# Side-chain replacements in a nanobody against AF_0307

The starting design is a 121-residue nanobody (VHH) modelled on a largely helical face of AF_0307, an uncharacterized protein from Archaeoglobus fulgidus.

Target sequence: GSAVDYILEKNFGDRFVKKEFKLWPYYENIKEVIKWIENESDAVAFSSHTARLFDSTLLERRGIKIIPIIFVRHPIIRIHSAYHYERKQVDIFRPGPVIARNTDFKGYVEIRLAIPRQEFNVSNFHVFRLADMLHGEKNMKPLEKALIALKRLPFIGLVEEFEKSMTKLEETVREYFPEFKASVIRTNVQFSPDMPLEERLKIIKNEVGKDFYKKLMEINEEDMVLWEKVVDMYKEGF

Starting nanobody: EVQLLESGGGEVQPGGSLRLSCAASGFTFSNYAISWYRQAPGKQREWVSTISSGGSTNYAESVKGRFTISRDNAKNTLYLQMSSLRAEDTAVYYCAKLSYRYGSSTWFDYWGQGTLVTVKP

Predicted structure:
Amino acid sequence: GSAVDYILEKNFGDRFVKKEFKLWPYYENIKEVIKWIENESDAVAFSSHTARLFDSTLLERRGIKIIPIIFVRHPIIRIHSAYHYERKQVDIFRPGPVIARNTDFKGYVEIRLAIPRQEFNVSNFHVFRLADMLHGEKNMKPLEKALIALKRLPFIGLVEEFEKSMTKLEETVREYFPEFKASVIRTNVQFSPDMPLEERLKIIKNEVGKDFYKKLMEINEEDMVLWEKVVDMYKEGF
Amino acid sequence: EVQLLESGGGEVQPGGSLRLSCAASGFTFSNYAISWYRQAPGKQREWVSTISSGGSTNYAESVKGRFTISRDNAKNTLYLQMSSLRAEDTAVYYCAKLSYRYGSSTWFDYWGQGTLVTVKP
Repeated sequence: GSAVDYILEKNFGDRFVKKEFKLWPYYENIKEVIKWIENESDAVAFSSHTARLFDSTLLERRGIKIIPIIFVRHPIIRIHSAYHYERKQVDIFRPGPVIARNTDFKGYVEIRLAIPRQEFNVSNFHVFRLADMLHGEKNMKPLEKALIALKRLPFIGLVEEFEKSMTKLEETVREYFPEFKASVIRTNVQFSPDMPLEERLKIIKNEVGKDFYKKLMEINEEDMVLWEKVVDMYKEGF
Repeated sequence: EVQLLESGGGEVQPGGSLRLSCAASGFTFSNYAISWYRQAPGKQREWVSTISSGGSTNYAESVKGRFTISRDNAKNTLYLQMSSLRAEDTAVYYCAKLSYRYGSSTWFDYWGQGTLVTVKP
């Protein structure tokens, strides 16, 4: 998110670069992402909302070590936050903002589910993105791929445990950049006190109704499994 | 049992208009988004338009400004008003209700049999 981009910019300055890519098809996406990383020879930090995950050994054989910085969040909270973020955008071309400005939250979910290649925005988003690490594994289910990816990643963040996540990010990155600081938060950074997770979920449930909320949970069932795994990892102090 | 029955297809000249209907039964129509999709011969199925349970609409770029989706919840009927029709609009048109319930991790939709729209060259 934007907090991570801020941290990367503060630590790396001109060696931090951003770029966006066409999400589809997968192999064209990763071809362009790899080309970007190789061509930005002076850069050490890369941020993209649309770069898809791949097996890092593709670049390690070329002498390039990749540390993916990926966060997970409670799936219902993520979708609700994405809706509210997107409806504030003035973009008239990207489908997310256009849909979000023209419907309520329930309608946002309904419409994105109907549009091919947009359903992952509201259904098992984290599983979809992590499963890309093992994209070539044709006989493996998406959740299996995501759980294997989770075990292989050098870092995974949990939005609900942001401070702990920043500490872990520092530990991971300082192996390569000893001066890296992720715990630096400007005093004007707006980390508004969020209400408890359960209260936020209750508000969303009341907003969309009990029956739709149950369906929303069902279509995010795999993300719930993934999220609960990461929550357990953070409780155990990994 | 969910059933969706399309009607209103036919042949039309370029620039003409058609109104498609989809009669729905077997579920509480007003609680669900309903969509139109189409499939031209030899091509993949393509999303056309969706109307949310709350009545908000969204359209594929290729039909925006020419097609209007609407619903009549009292009649359990979905409509697609098509105007300024072009040869590339020739396809079998299907209405569909997305299932939020499925087996393990697979989505499936409830679909009608379709209605053919042919726009003459």

Residues are numbered sequentially along each chain, not by an antibody scheme. All structures and binding effects are computational predictions, with no experimental measurements behind them.

Nanobody W47, T50 and N58 cover a hydrophobic patch formed by target I111, A114, I115 and P116, and framework Y37 hydrogen-bonds to the backbone of target A114. In CDR2, S53 hydrogen-bonds to target K106 and E110, and S56 to target T103 and the N102 backbone. In CDR1, A33 rests against target E110 and Y32 hydrogen-bonds to target K215. CDR3 gathers L98, Y100 and W107 around target L113, with the aromatic rings extending to target S123, F212, K215 and I219.

## N58->Y + L98->I + F108->Y

The predicted effect of N58->Y + L98->I + F108->Y on binding is essentially neutral. In CDR2, N58 touches only target I111, whereas tyrosine also spreads over target P95, V98, I99 and I115. In CDR3, residue 98 shifts from target L113 to A114, and neither ring at 108 engages the target consistently. Nanobody S104 gains a hydrogen bond to target E222, while S56 loses its hold on target T103. Gains and losses may cancel, and the starting design remains the running best.

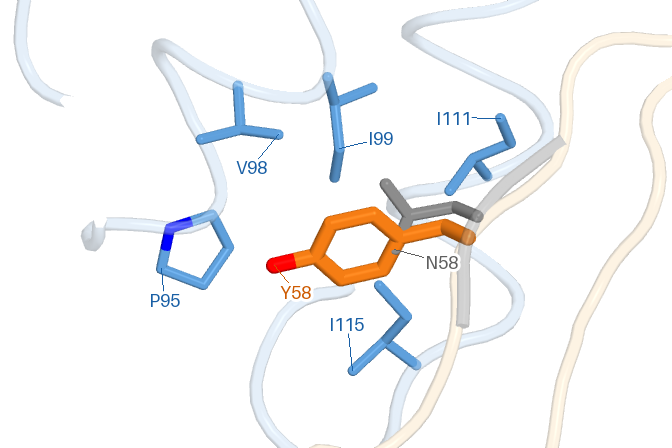
Nanobody N58->Y beside target P95, V98, I99, I111 and I115, with the old side chain in gray, the new one in orange and target residues in blue. These views use one predicted model apiece and draw its polar contacts as dashes; a bond that most other predictions lack is treated as absent in the text.

## N58->L + F108->Y

As a variant of the running best, N58->L + F108->Y is predicted to be a weaker binder. Leucine keeps the contact with target I111 and adds I99, while Y108 again finds no lasting partner. Nanobody S56 loses its hydrogen bond to target T103, and W107 parts from target S123. The added hydrophobic contact may be too small to repay these losses. Neither replacement is kept.

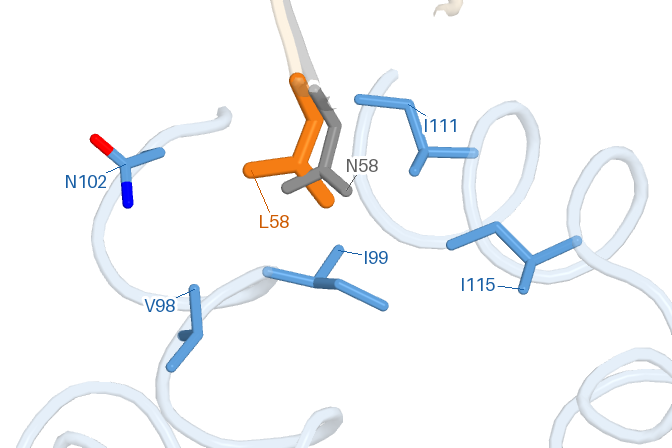
Nanobody N58->L with target V98, I99, N102, I111 and I115.

## S56->Y + F108->Y

Against the running best, the S56->Y + F108->Y mutant roughly ties on predicted affinity. Tyrosine at 56 lies against target N102 and T103 but gives up the serine's hydrogen bonds to them, and Y108 stays unengaged. In CDR3, Y100 gains target I219 while L98 and W107 leave target L113. Ring packing may partly stand in for the polar contacts. The running best is unchanged.

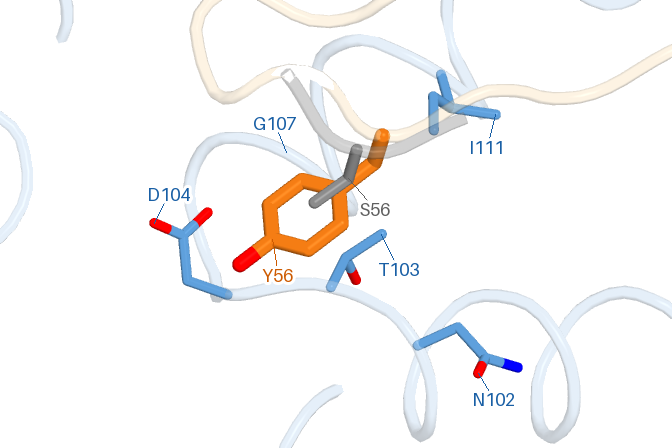
Nanobody S56->Y with target N102, T103, D104, G107 and I111.

## N31->D

With N31->D, predicted binding moves slightly upward. This CDR1 position only grazes target K106 and E110, as either asparagine or aspartate. The new negative charge may be attracted to the lysine, but the glutamate is also near, and no changed contact explains the small gain. This mutant becomes the running best.

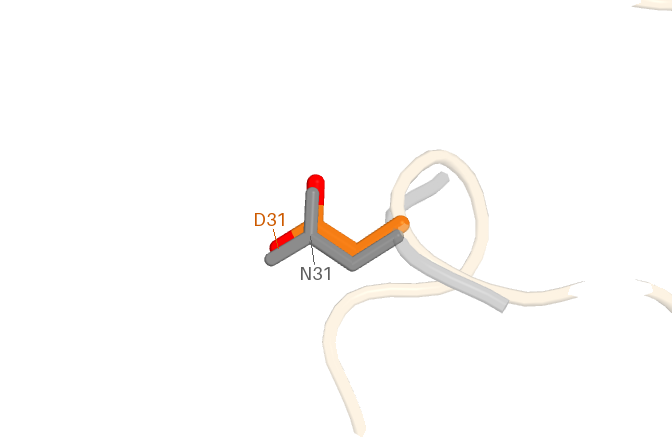
Nanobody N31->D, with no target residue near enough to be drawn.

## A33->L

As a variant of the running best, A33->L is predicted to be a far weaker binder. The alanine methyl group in CDR1 sits directly against target E110. With leucine, the complex cannot be modelled reliably, so its contacts are unknown. A reasonable inference is that the site lacks room for the larger side chain. Alanine stays.

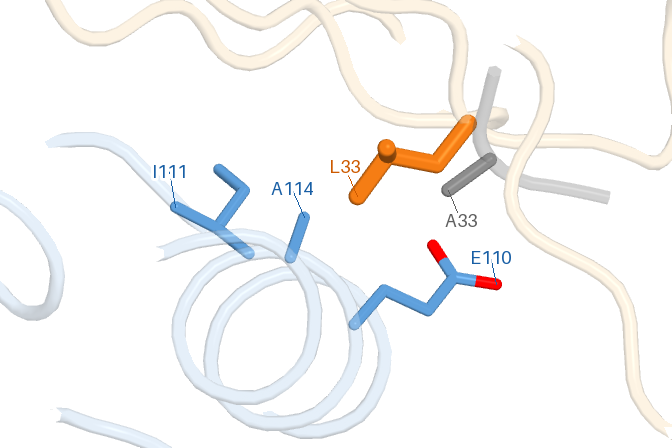
Nanobody A33->L with target E110, I111 and A114.

## D31->N + N58->I + F108->Y

Against the running best, D31->N + N58->I + F108->Y comes out about level in computed affinity. Residue 31 remains at the fringe of the interface. Isoleucine at 58 reaches target I99 and I115 as well as I111, and here Y108 meets target A114 and hydrogen-bonds to its backbone. In exchange, nanobody W47 leaves target A114 and S56 loses its hydrogen bond to target T103. These losses and the removal of D31 may offset the gains, and the mutant is set aside.

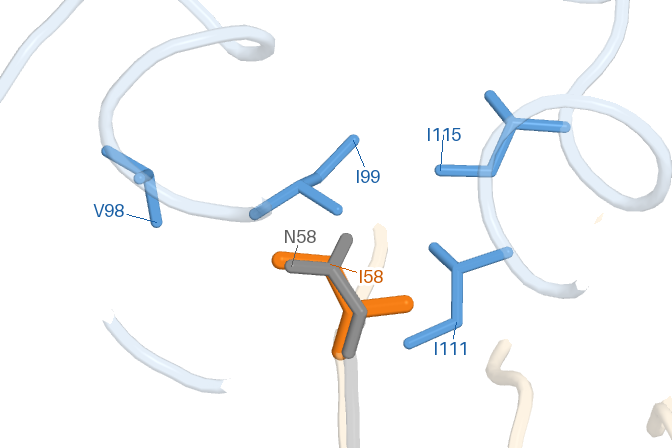
Nanobody N58->I with target V98, I99, I111 and I115.

## F108->Y

F108->Y alone shifts predicted binding upward. Neither phenylalanine nor tyrosine holds a persistent contact with the target here, so the contacts do not explain the gain. The preceding mutant suggests that the added hydroxyl can reach the backbone of target A114, although that bond is not seen in this one. Accompanying replacements may have masked the benefit earlier. The running best now carries N31->D + F108->Y.

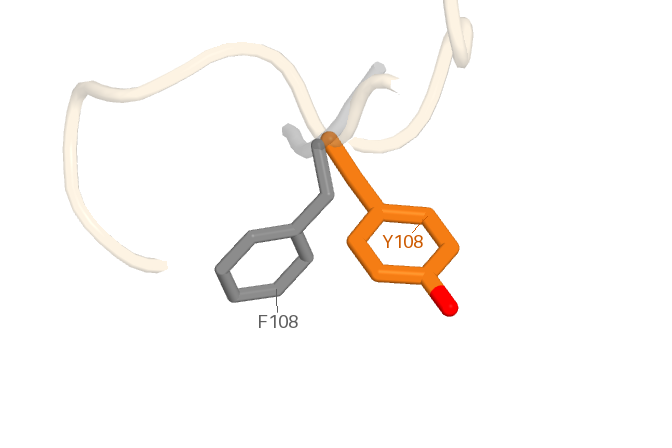
Nanobody F108->Y, with no target residue close enough to be shown.

## D31->N + S105->H

As a variant of the running best, D31->N + S105->H is expected to bind about equally well. S105 in CDR3 has no regular partner, whereas histidine hydrogen-bonds to target E119 and lies against target F128. Neighbouring nanobody T106 also engages target L113 and E119. Residue 31 remains peripheral, and S56 loses its hydrogen bond to target T103. The wider footprint brings no net gain alongside the reversion at 31, so the running best stands.

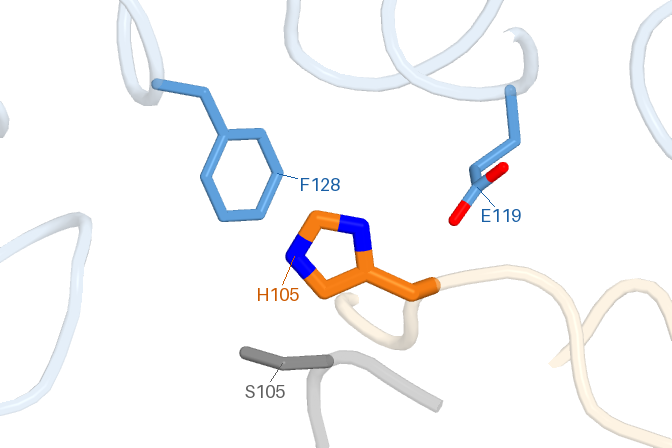
Nanobody S105->H with target E119 and F128, the old binder superimposed on the new pose.

## T50->V

Against the running best, the T50->V mutant wins on predicted affinity. Both side chains sit in CDR2 against target I111 and A114. Valine keeps the branched shape of threonine but has a methyl in place of the hydroxyl, which probably suits this nonpolar patch better. Nearby, nanobody S52 gains target I111 and N58 gains target I115. Nanobody Y108 takes over from Y37 in hydrogen-bonding to the backbone of target A114, which W47 no longer touches. V50 joins D31 and Y108 in the running best.

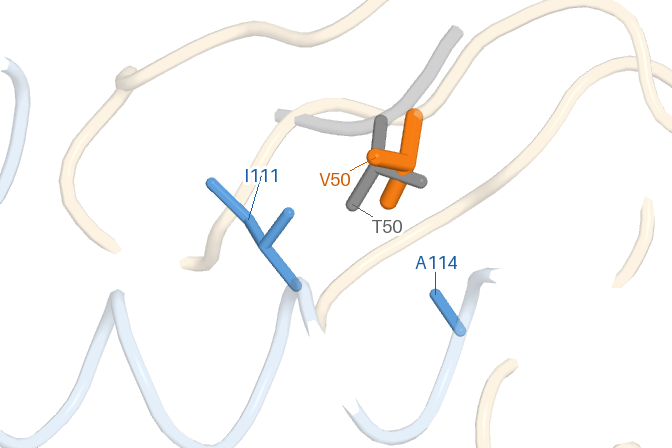
Nanobody T50->V with target I111 and A114.

## D31->N + V50->T + L98->V

For D31->N + V50->T + L98->V, the direction of predicted binding is downward. L98 in the running best spans target E110, L113 and A114, but the shorter valine reaches only L113. Nanobody T50 still meets target I111 and A114, N31 stays marginal, and N58 loses target I115. Because two favorable replacements are undone at once, the decline cannot be assigned to V98 alone. The mutant is not kept.

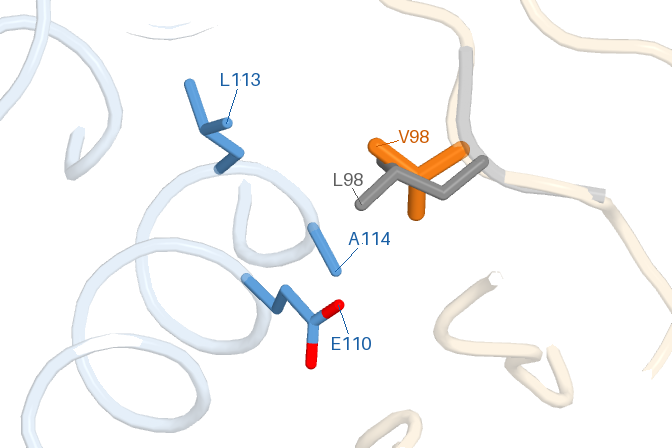
Nanobody L98->V with target E110, L113 and A114.

## V2->W + L116->P

As a variant of the running best, V2->W + L116->P is modelled as a slightly weaker binder. Neither framework position makes lasting contact with the target, before or after. Elsewhere, nanobody Y102 gains target E218, I219 and E221, while S56 loses packing against target T103. Proline could disturb the framework strand, but the contacts offer no clear explanation. Neither replacement is carried forward.

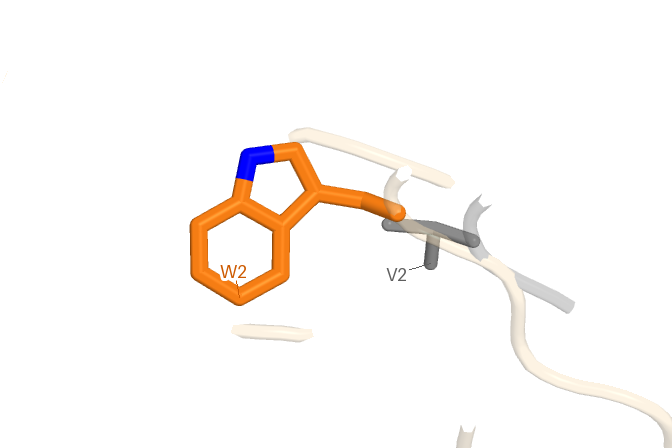
Nanobody V2->W, with no target residue within drawing range.

## D31->N + V50->T + L98->I

Against the running best, D31->N + V50->T + L98->I loses on predicted affinity. Isoleucine at 98 keeps target A114 but gives up E110 and L113. Nanobody T50 and S52 both lose target I111, N58 loses target I115, and Y100 loses target F212, while N31 stays at the edge. Branching close to the backbone may fit position 98 less well than leucine does, though the reversions could also account for the decline. The running best is retained.

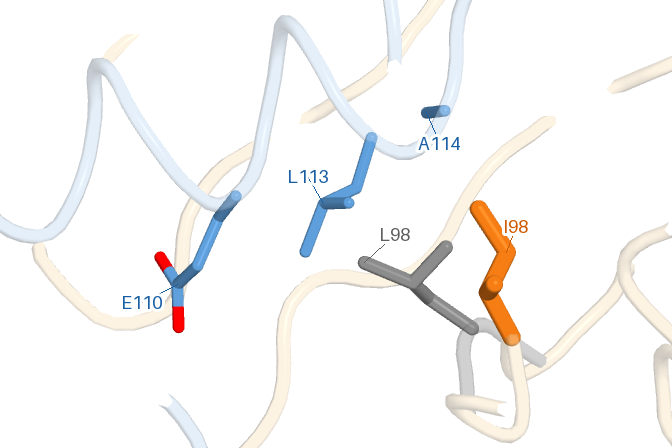
Nanobody L98->I with target E110, L113 and A114.

## D31->N + V50->T + N58->T

With D31->N + V50->T + N58->T, predicted binding moves sharply downward. Threonine at 58 keeps target I111 and I115, and the backbone of nanobody N31 gains a hydrogen bond to target K106. However, T50 loses target I111, S56 loses packing against target T103, and L98 leaves target L113 and A114. Looser packing at the centre of the interface is a plausible cause, although no single replacement is isolated. The mutant is dropped.

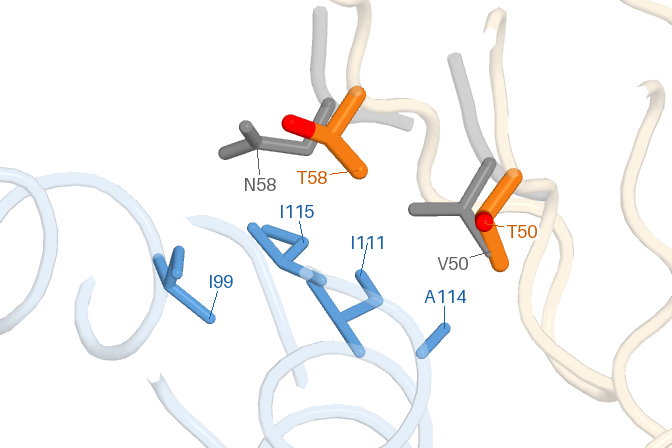
Nanobody N58->T + V50->T with target I99, I111, A114 and I115.

## D31->N + V50->T + N58->F

As a variant of the running best, D31->N + V50->T + N58->F is predicted to bind far more weakly. Phenylalanine keeps target I111 but trades I115 for I99, N102 and T103. Nanobody T50 keeps the valine's partners, and the N31 backbone again bonds to target K106. Packing is lost between S52 and target I111, S56 and target T103, and L98 and target E110. The ring may crowd its CDR2 neighbours, adding to the cost of the reversions, though the earlier tie with Y58 argues against bulk alone. The running best is unchanged.

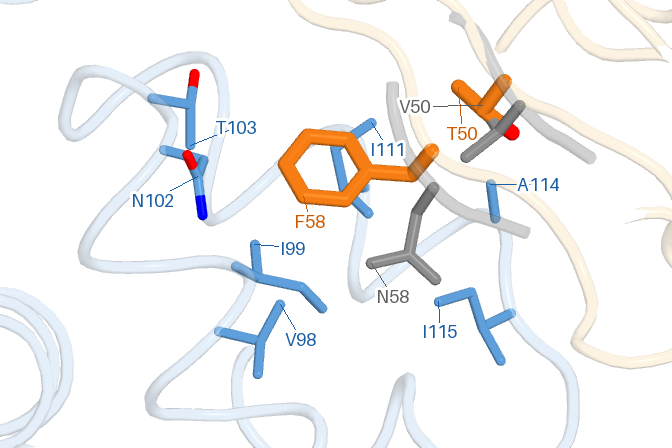
Nanobody N58->F + V50->T with target V98, I99, N102, T103, I111, A114 and I115.

## The final design and what the predictions favor

The best design overall carries N31->D + T50->V + F108->Y. It has a confidently modelled interface and is predicted to bind far better than the starting design.

Final nanobody: EVQLLESGGGEVQPGGSLRLSCAASGFTFSDYAISWYRQAPGKQREWVSVISSGGSTNYAESVKGRFTISRDNAKNTLYLQMSSLRAEDTAVYYCAKLSYRYGSSTWYDYWGQGTLVTVKP

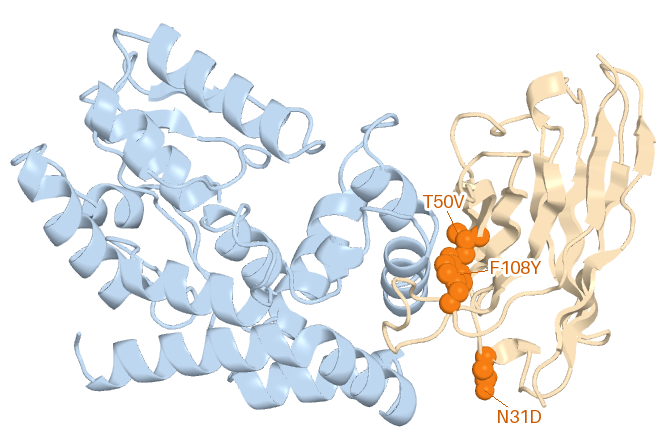
The whole final complex, with the target in pale blue, the nanobody in pale orange and the side chains that differ from the start as orange spheres.

The predictions favor close nonpolar packing over target I111, L113, A114 and I115. On the nanobody, this means valine rather than threonine at 50, supported by W47, L98 and the CDR3 rings of Y100 and W107. Hydrogen bonds surround this core, from S53 and Y100 to target E110, and from S56 to target N102 and T103. Tyrosine is preferred to phenylalanine at nanobody position 108, where it can bond to the backbone of target A114, and aspartate at 31 offers a slight advantage.

The predictions argue against bulk at nanobody position 33, where alanine fits closely. With less certainty, since those replacements come only in combination, they favor keeping L98 and N58 and leaving the framework alone. Extra reach is not enough in itself: mutants with larger side chains at 58 or 105 touch more of the target without improving predicted binding.